# A nanobody on an OB domain: side chains and the surface they meet

The target is an OB domain-containing protein from Pseudomonadota, possibly one domain of a longer chain. OB folds are small beta barrels, many of which bind nucleic acids.

Target sequence: MTIRSHAAGLTTTEQIGQEISIAGWVNRRRDHGGVIFIDLRDKHGFVQVVCDPDRKDVFSLAESVRNEFCIQVKGLVRARPTGTENLDLITGKIEILCKELVI

The binder is a nanobody, which meets the target mainly through its three variable loops, CDR1, CDR2 and CDR3.

Starting nanobody sequence: QVQLVESGGGLVQAGGSLRLSCAASGFTFSRAITYWYRQAPGKEREWVAAISSRSGYTRYADSVKGRFTISRDNAKNTVYLQMNSLKPEDTAVYYCNVRSFEDTPYAEYYWGQGTQVTVSA

A model of the two together, with the target as the first chain:
């Protein structure tokens, strides 16, 4: 069964608590103390994807992505921790907890 | 209600060792990562080490690699930082911090109050 994907750049607080599928390309990959953050971009903008090092298969793939790679992500929409919001972005109050990543 | 309490800091001569503890109370994480950070007077807070809740993943800053070891005791809900071969440059307040990866609609992020480490020449 095909689940409707959402536009990565249009994901908002309305999706908090939902598991969604998004696609786009890697705008930036960052490693912050062993957690990988991916800015996943589409034509509407980008959303921050967060990769847990204990999800070893997903994390290994996240370590291998580079800027401009095309990827698909399935994950849980969560509110960002208090004080970490980016109000300049449509997606700035949420993050995607990555559960599946396909290059 | 949620608390992270660091302990084990103190004054030590260069070349010495200390073990820091970060004890968690008021919660239990099945999926999380615990960090140690440090901040010297007048400097930016800097990341030191990380350990995942399942202990399959550890990472260190280059400045401490080979000298510091992070570990976890799940029965005590405590993370440790063993600091060996200490240098005056390691003088700082050391903080623990936890980021949650639970399948919940809200990401959780907690800081401890810090413990002072002073390394004399």
């Amino acid at each position: 069964m095909t689940i409707r994907s959402h536009a990565a750049g249009l994901t908002t607080t309305e999706q908090i608590g939902q598991e969604i599928s998004i696609a786009g390309w890697v705008n930036r990959r960052r490693d912050h103390g062993g957690v990988i953050f991916i800015d996943l971009r589409d034509k509407h903008g980008f959303v921050q994807v967060v990769c847990d090092p204990d999800r070893k298969d997903v994390f290994s793939l996240a370590e291998s992505v580079r800027n401009e790679f095309c990827i698909q992500v399935k994950g849980l929409v969560r509110a960002r921790p208090t004080g970490t919001e980016n109000l300049d972005l449509i997606t700035g109050k949420i993050e995607i907890l990555c559960k599946e990543l396909v290059i | 209600q949620v608390q992270l309490v660091e302990s084990g800091g103190g004054l030590v001569q260069a070349g010495g060792s200390l073990r820091l503890s970060c004890a968690a109370s008021g919660f239990t994480f099945s999926r999380a990562i615990t960090y140690w950070y440090r901040q010297a007077p007048g400097k930016e807070r800097e990341w030191v080490a990380a350990i995942s809740s399942r202990s399959g993943y550890t990472r260190y800053a280059d400045s401490v690699k080979g000298r510091f070891t992070i570990s976890r005791d799940n029965a005590k809900n405590t993370v440790y930082l063993q600091m060996n071969s200490l240098k005056p440059e390691d003088t700082a307040v050391y903080y623990c911090n936890v980021r949650s990866f639970e399948d919940t609609p809200y990401a959780e992020y907690y800081w401890g109050q810090g413990t002072q480490v002073t390394v004399s020449a």

Numbering runs sequentially along each chain as shown. Every structure and every verdict on binding here comes from computation, not from an experiment.

What does the site look like? One part is a glycine-rich stretch, His32 to Gly34, leading into a strand with Val35 and Phe37. Beside it lies an acidic loop with Asp52, Pro53 and Asp54, followed by Arg55. Further along come Arg78, Ala79 and Pro81, with Glu95, Leu97 and Lys99 on a nearby strand. The surface therefore mixes greasy patches, both charges and exposed backbone.

Each step below tests one or more swaps on the parent, the best design so far.

## CDR1 and CDR2 at the glycine-rich stretch

What happens when I33Q in CDR1 and R54K in CDR2 arrive together? In the starting design, Ile33 rests on the target's Val35. Arg54 lies against the target's Asp54 and bonds to it through its own backbone.

Prediction: The modelled interaction gets much weaker, so the parent stays. The model settles on no reliable placement for Gln33 or Lys54, so the contacts cannot say which swap matters. A polar Gln33 may suit Val35 poorly.

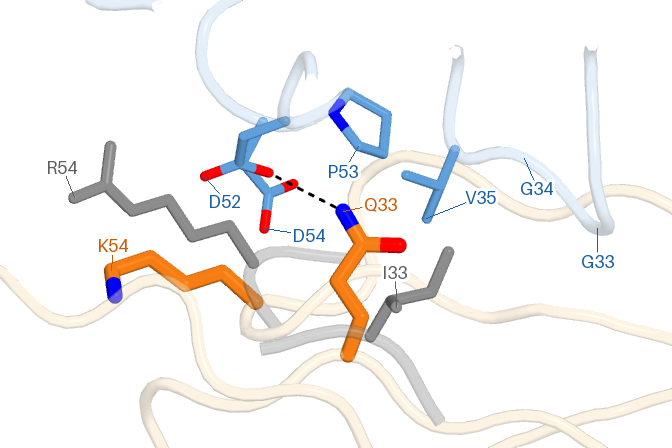
I33Q and R54K near the target's Gly34, Val35, Asp52 and Asp54, with the old side chains gray, the new ones orange and the target's residues blue. Here and below, any dashes link polar atoms that lie close in one sampled model; the discussion ignores those that don't recur across predictions.

Can a much smaller polar residue serve at the same CDR1 position? I33S, made alone, replaces the Ile33 that sits on Val35.

Prediction: The interaction weakens in the model, and the parent is unchanged. Ser33 only grazes the target's Asp54, while the binder's Tyr35 loses its hydrogen bond to the His32 backbone and its contact with Gly33. Probably the small side chain gives up the greasy contact and, in this setting, finds no replacement.

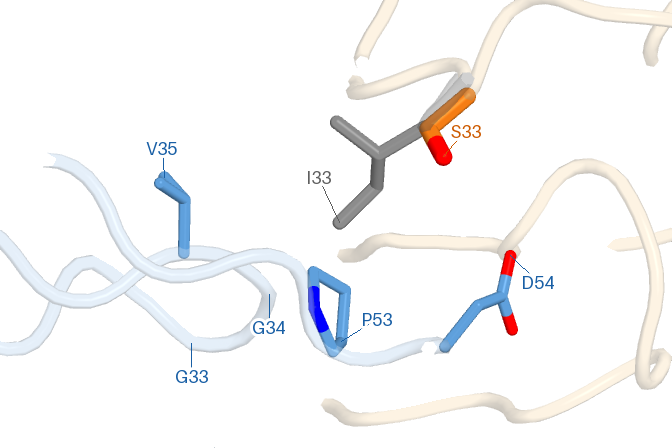
I33S near the target's Gly33, Gly34, Val35, Pro53 and Asp54.

## CDR3 beside Pro81 and Arg78

Does the end of CDR3 need an aromatic ring? Tyr109 packs against the target's Pro81, and Y109N puts a smaller, polar side chain there.

Prediction: The modelled interaction gets stronger, and Y109N joins the parent. Asn109 still packs on Pro81. Elsewhere Tyr35 gains contact with His32, while Phe101 loses Pro53. These modest changes do not clearly explain the gain, though a large ring seems unnecessary here.

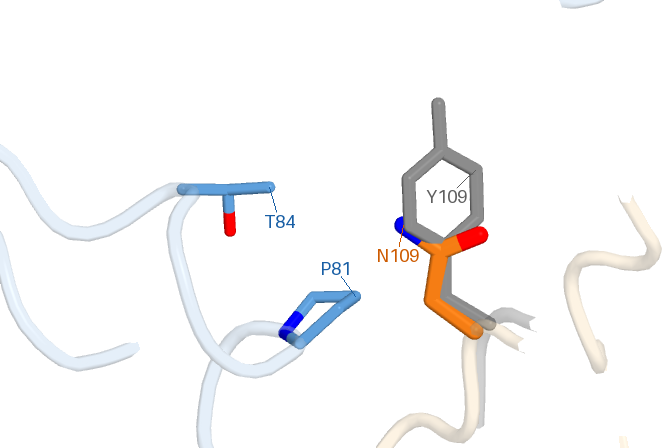
Y109N near the target's Pro81 and Thr84.

What if a negative charge in CDR3 becomes positive? Glu102 bonds to the target's Arg78 through its backbone, and E102R changes only the side chain.

Prediction: A much weaker interaction is expected, and the parent stays. Arg102 keeps the backbone bond, so the listed contacts don't account for the size of the drop. One plausible reason is charge, since the swap adds a positive side chain in the neighbourhood of Arg78.

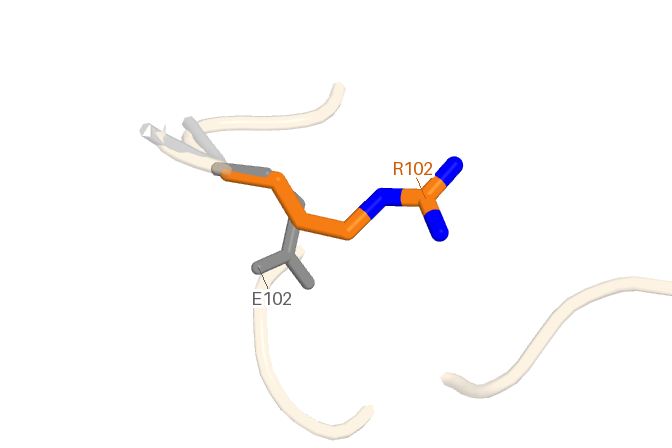
E102R, with no target residue close enough to be drawn.

## CDR1 and CDR2 around His32 and Asp31

How much does the large ring of Tyr35 contribute? Its side chain bonds to the His32 backbone and packs on His32 and Gly33. Y35T trims it to a small polar residue.

Prediction: The strength of the modelled interaction hardly changes, so the swap is not carried forward. Thr35 bonds to the Gly33 backbone instead and still packs on Gly33. Phe101 reaches Cys51 and Pro53, but Tyr37 loses its bond to His32. The likely reading is that a small polar group can stand in for the ring.

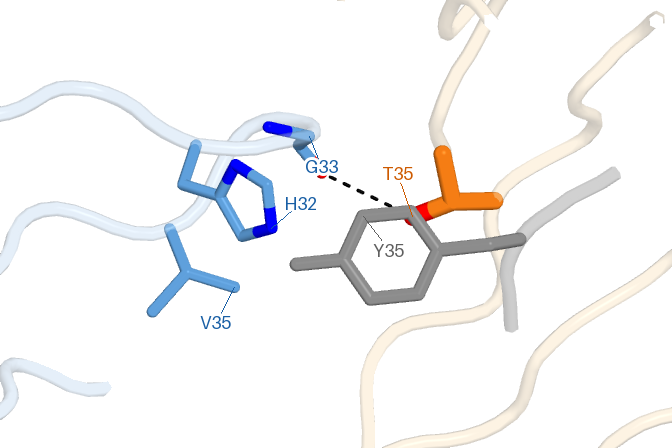
Y35T near the target's His32, Gly33 and Val35.

What does reversing the charge at CDR2 position 59 do? Arg59 forms a salt bridge with the target's Asp31 and packs on Gly33 and Gly34. R59E makes it acidic.

Prediction: Binding is modelled as weaker, and the parent holds. Glu59 merely brushes the two glycines, and the salt bridge is gone. Like charges repel, which probably makes Glu a poor neighbour for Asp31.

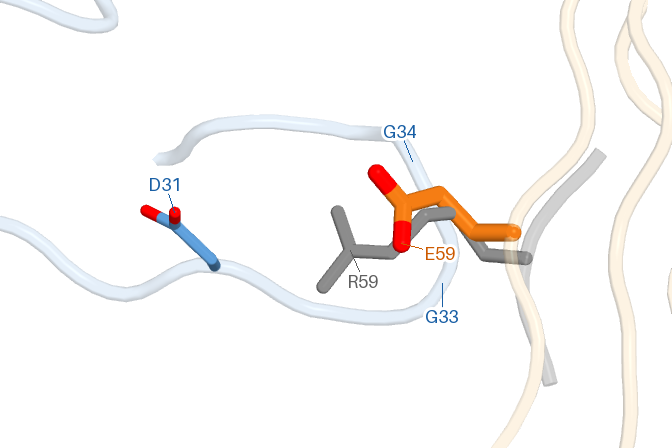
R59E near the target's Asp31, Gly33 and Gly34.

## Acidic loop and greasy strand under CDR2 and CDR3

Can two side chains be trimmed at once? Ser55 in CDR2 bonds to the target's Asp54 through both backbone and side chain. Phe101 in CDR3 packs on Val35, Val50, Asp52 and Leu97. The step combines S55G with F101L.

Prediction: The interaction becomes much weaker in the model, leaving the parent as it was. Gly55 has no lasting contact, and Leu101 keeps only Asp52. Ser53 gains a bond to Asp54, evidently without making up the difference. Lost polar and greasy contacts both fit the result, but the step does not separate them.

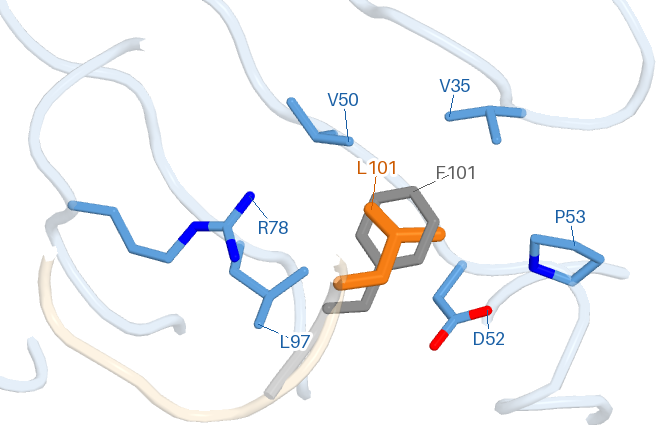
F101L near the target's Val35, Val50, Asp52 and Leu97.

Could a large aromatic replace the arginine in CDR1? Arg31 packs on the target's Arg55 despite their like charges, and in the starting design it also pairs with Asp52. R31W removes the charge.

Prediction: Much weaker binding is computed, and the parent stays. Trp31 finds no lasting contact, and Tyr35 lets go of His32. The likely loss is a positive charge beside an acidic loop.

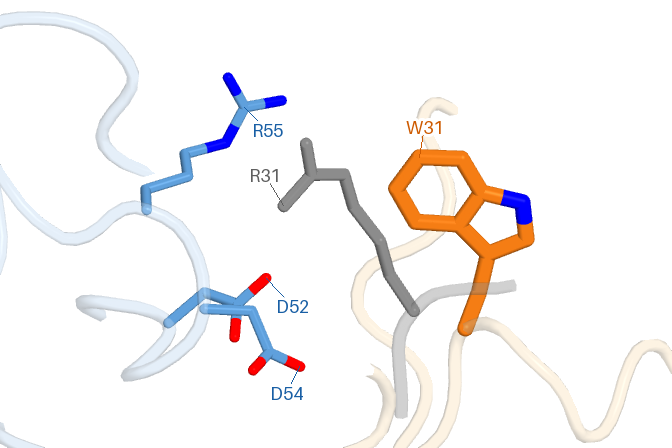
R31W near the target's Asp52, Asp54 and Arg55.

Is a small polar residue any better there? R31T replaces the same Arg31, with the same neighbours.

Prediction: Again the modelled interaction is much weaker, and the parent is kept. Thr31 makes no lasting contact either, and Ala50 and Arg59 both lose their packing on Gly33. As Trp and Thr differ greatly in size but both lack charge, charge remains the likelier explanation.

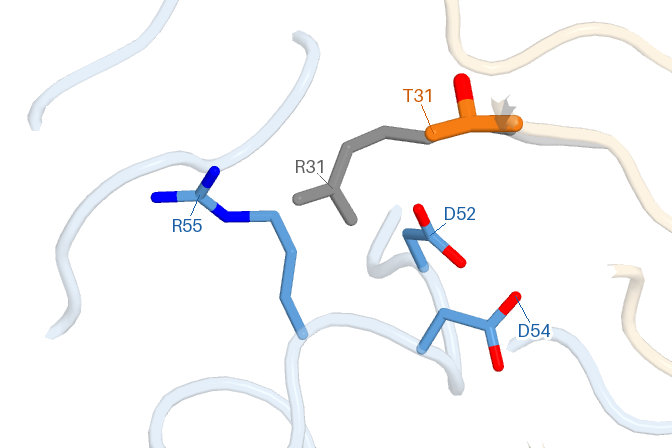
R31T near the target's Asp52, Asp54 and Arg55.

What about S55T, F101L and E102R in one step? Ser55 holds Asp54 with two bonds, Phe101 covers Val35, Val50, Asp52 and Leu97, and Glu102 bonds to Arg78 through its backbone.

Prediction: The model expects a much weaker interaction, so none of the three is carried forward. It gives no dependable position for the new residues, and the contacts explain nothing. E102R does equally badly alone, which makes its added positive charge a reasonable suspect.

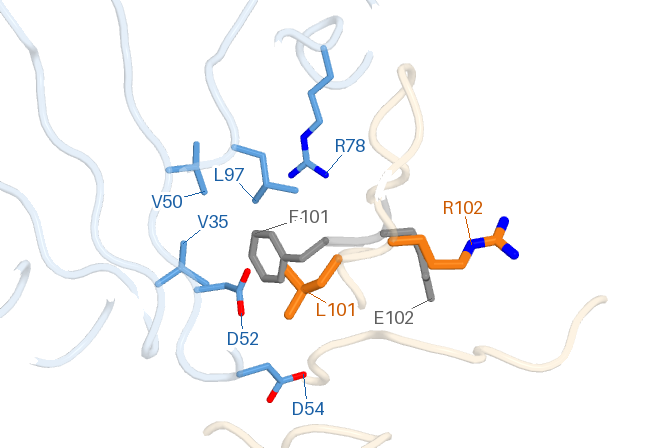
F101L and E102R near the target's Val35, Asp52, Arg78 and Leu97.

How does a different trio fare: S55T, R99Y and F101L? Ser55 and Phe101 have the contacts just described. Arg99 pairs with the target's Glu95 and packs on Phe37 and Pro81, but sits near the like-charged Arg78.

Prediction: The modelled interaction strengthens, and all three swaps join the parent. Thr55 keeps both bonds to Asp54 and adds packing on Asp54 and Lys56. Tyr99 packs on Val35, Phe37, Val50 and Pro81 and bonds to Arg78 and Glu95, while Leu101 keeps just Asp52. An uncharged aromatic with a polar end plausibly suits this mixed patch, though no single swap is isolated.

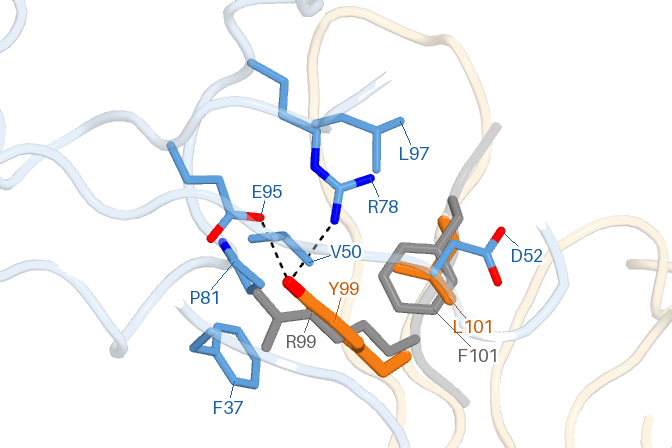
R99Y and F101L near the target's Phe37, Asp52, Arg78, Pro81 and Glu95.

Where do Y35L, T55E and T104E lead? Tyr35 bonds to the His32 backbone and packs on His32 and Gly33. Thr55 bonds to and packs on Asp54, also touching Lys56, while Thr104 only skims Leu76 and Arg78.

Prediction: The interaction turns out much weaker in the model, and the parent is retained. Leu35 just grazes His32 and Gly34. Glu55 keeps its backbone bond but loses the side-chain one, and Glu104 touches no more than Thr104 did. Setting Glu55 against the acidic Asp54 is a likely cost, but the blame cannot be divided.

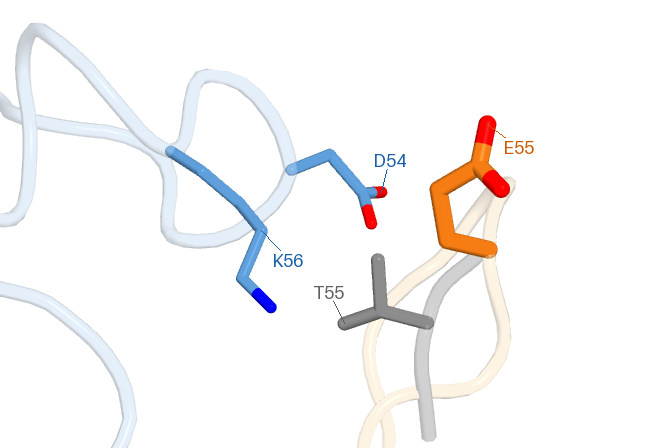
T55E near the target's Asp54 and Lys56.

Does the hydroxyl of Tyr106 matter? This CDR3 residue packs on the target's Ala79, and Y106F removes only that polar group.

Prediction: The computed strength stays about level, so the parent remains. Phe106 packs on Ala79 just as before. The ring is probably what counts in this contact, not the hydroxyl.

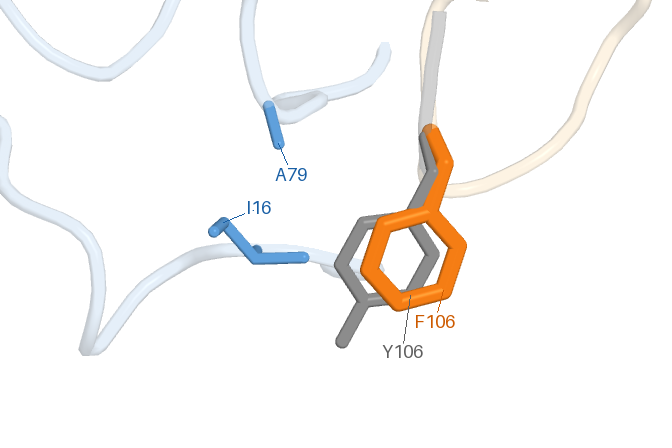
Y106F near the target's Ile16 and Ala79.

What follows from S52G, E102R and E108R together? Ser52 in CDR2 bonds to Asp54, Glu102 lightly touches Arg78 and Leu97, and Glu108 has no lasting contact.

Prediction: A much weaker interaction is modelled, and the parent is unchanged. Gly52 loses its hold on Asp54, Arg102 forms a backbone bond to Arg78, and Arg108 only skims Pro81. Arg31 also loses its salt bridge with Asp52. Glycine has no side chain with which to replace the serine's bond, but the three effects are entangled.

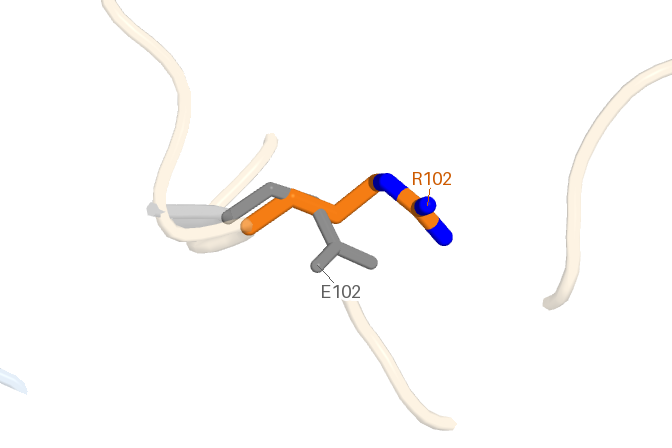
E102R, with no target residue close enough to be drawn.

Can larger side chains fill the space better? The step joins S52T, L101Y and D103E. Ser52 bonds to Asp54, Leu101 packs on Asp52, and Asp103 forms salt bridges with the target's Arg55 and Lys99.

Prediction: The modelled interaction is much weaker, and the parent stays. Yet Tyr101 touches Asp52, Pro53 and Asp54, and Glu103 keeps both salt bridges. Thr52 moves to Pro53, and Ser53, Arg54 and Thr55 all lose their backbone bonds to Asp54. Added bulk may disturb that bonding, though which swap does so is unclear.

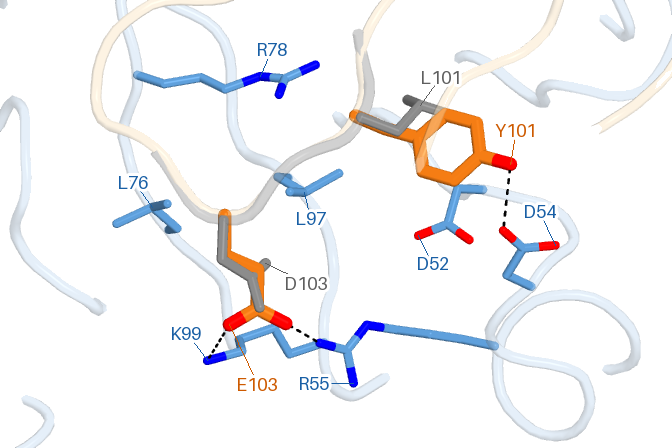
L101Y and D103E near the target's Asp52, Asp54, Arg55 and Lys99.

## CDR1 along the backbone of Gly34

Does Y35T change the effect of E102R? Tyr35 bonds to the His32 backbone and packs on His32 and Gly33, while Glu102 lightly touches Arg78 and Leu97.

Prediction: The pair gives a weaker modelled interaction and is set aside. Thr35 only grazes His32 and Gly34, Arg102 bonds to Arg78 through its backbone, and Arg31 loses its salt bridge with Asp52. The unfavourable charge at position 102 is a likely contributor, as Y35T alone is close to neutral in an earlier parent.

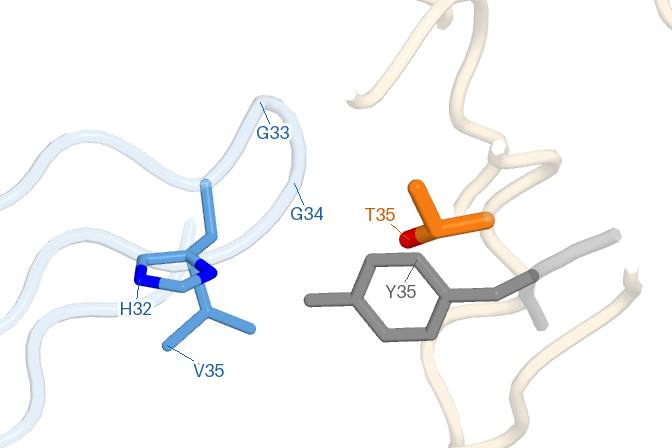
Y35T near the target's His32, Gly33, Gly34 and Val35.

And if both CDR1 residues become small and polar, through I33S and Y35T? Ile33 packs on Val35, and Tyr35 holds His32 and Gly33.

Prediction: The interaction gets stronger in the model, and both swaps join the parent. The side chains of Ser33 and Thr35 each bond to the Gly34 backbone. Trp47 gains a bond to the Asp31 backbone, and Arg59 one to that of Gly33. Small polar groups plausibly suit this exposed backbone, and here they appear to work as a pair.

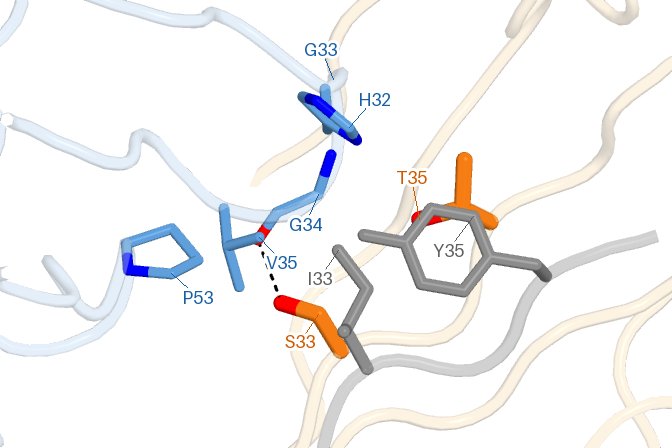
I33S and Y35T near the target's His32, Gly33, Gly34, Val35 and Pro53.

## The final design as a whole

This last parent is the best design overall, with a modelled interaction much stronger than the starting one. It carries I33S, Y35T, S55T, R99Y, F101L and Y109N.

Final nanobody sequence: QVQLVESGGGLVQAGGSLRLSCAASGFTFSRASTTWYRQAPGKEREWVAAISSRTGYTRYADSVKGRFTISRDNAKNTVYLQMNSLKPEDTAVYYCNVYSLEDTPYAENYWGQGTQVTVSA

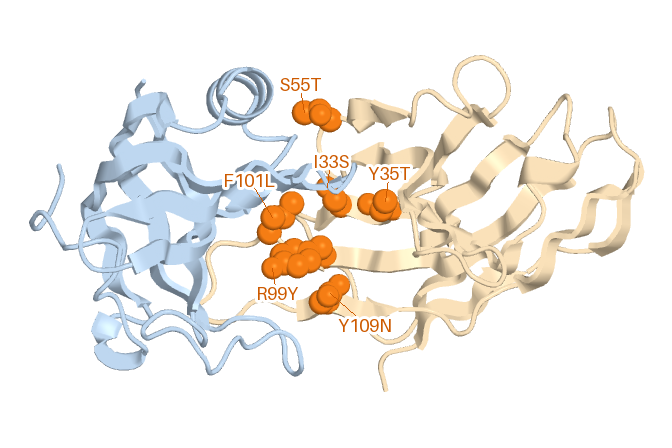
The whole final complex, target pale blue and binder pale orange, with the side chains that differ from the start as orange spheres.

## What this target wants from a binder

The predictions favor positive charge where the target is acidic. Arg31 belongs beside Asp52, since neither Trp nor Thr replaces it, and Arg59 belongs beside Asp31 and Glu63, where Glu does worse.

Around Asp54, they favor short hydroxyl side chains: Ser at 52 and Thr at 55. Gly at either position, Thr at 52 and Glu at 55 appear only in weaker combinations, so their separate costs remain uncertain.

At Gly34, Ser33 and Thr35 look best together. Ser33 alone weakens the modelled interaction and Thr35 alone barely alters it, both in earlier parents.

In CDR3, Tyr99 suits the mixed patch of Val35, Phe37, Pro81 and Glu95, and Leu101 is acceptable beside it, although the two were never tested apart. Asp103 pairs with Arg55 and Lys99. Position 106 accepts Tyr or Phe, and Asn109 is enough against Pro81.

The clearest thing to avoid is Arg at 102: it weakens the prediction alone and is present in weaker combinations every other time. More broadly, extra contacts don't guarantee a better design, as the crowded Tyr101 combination shows.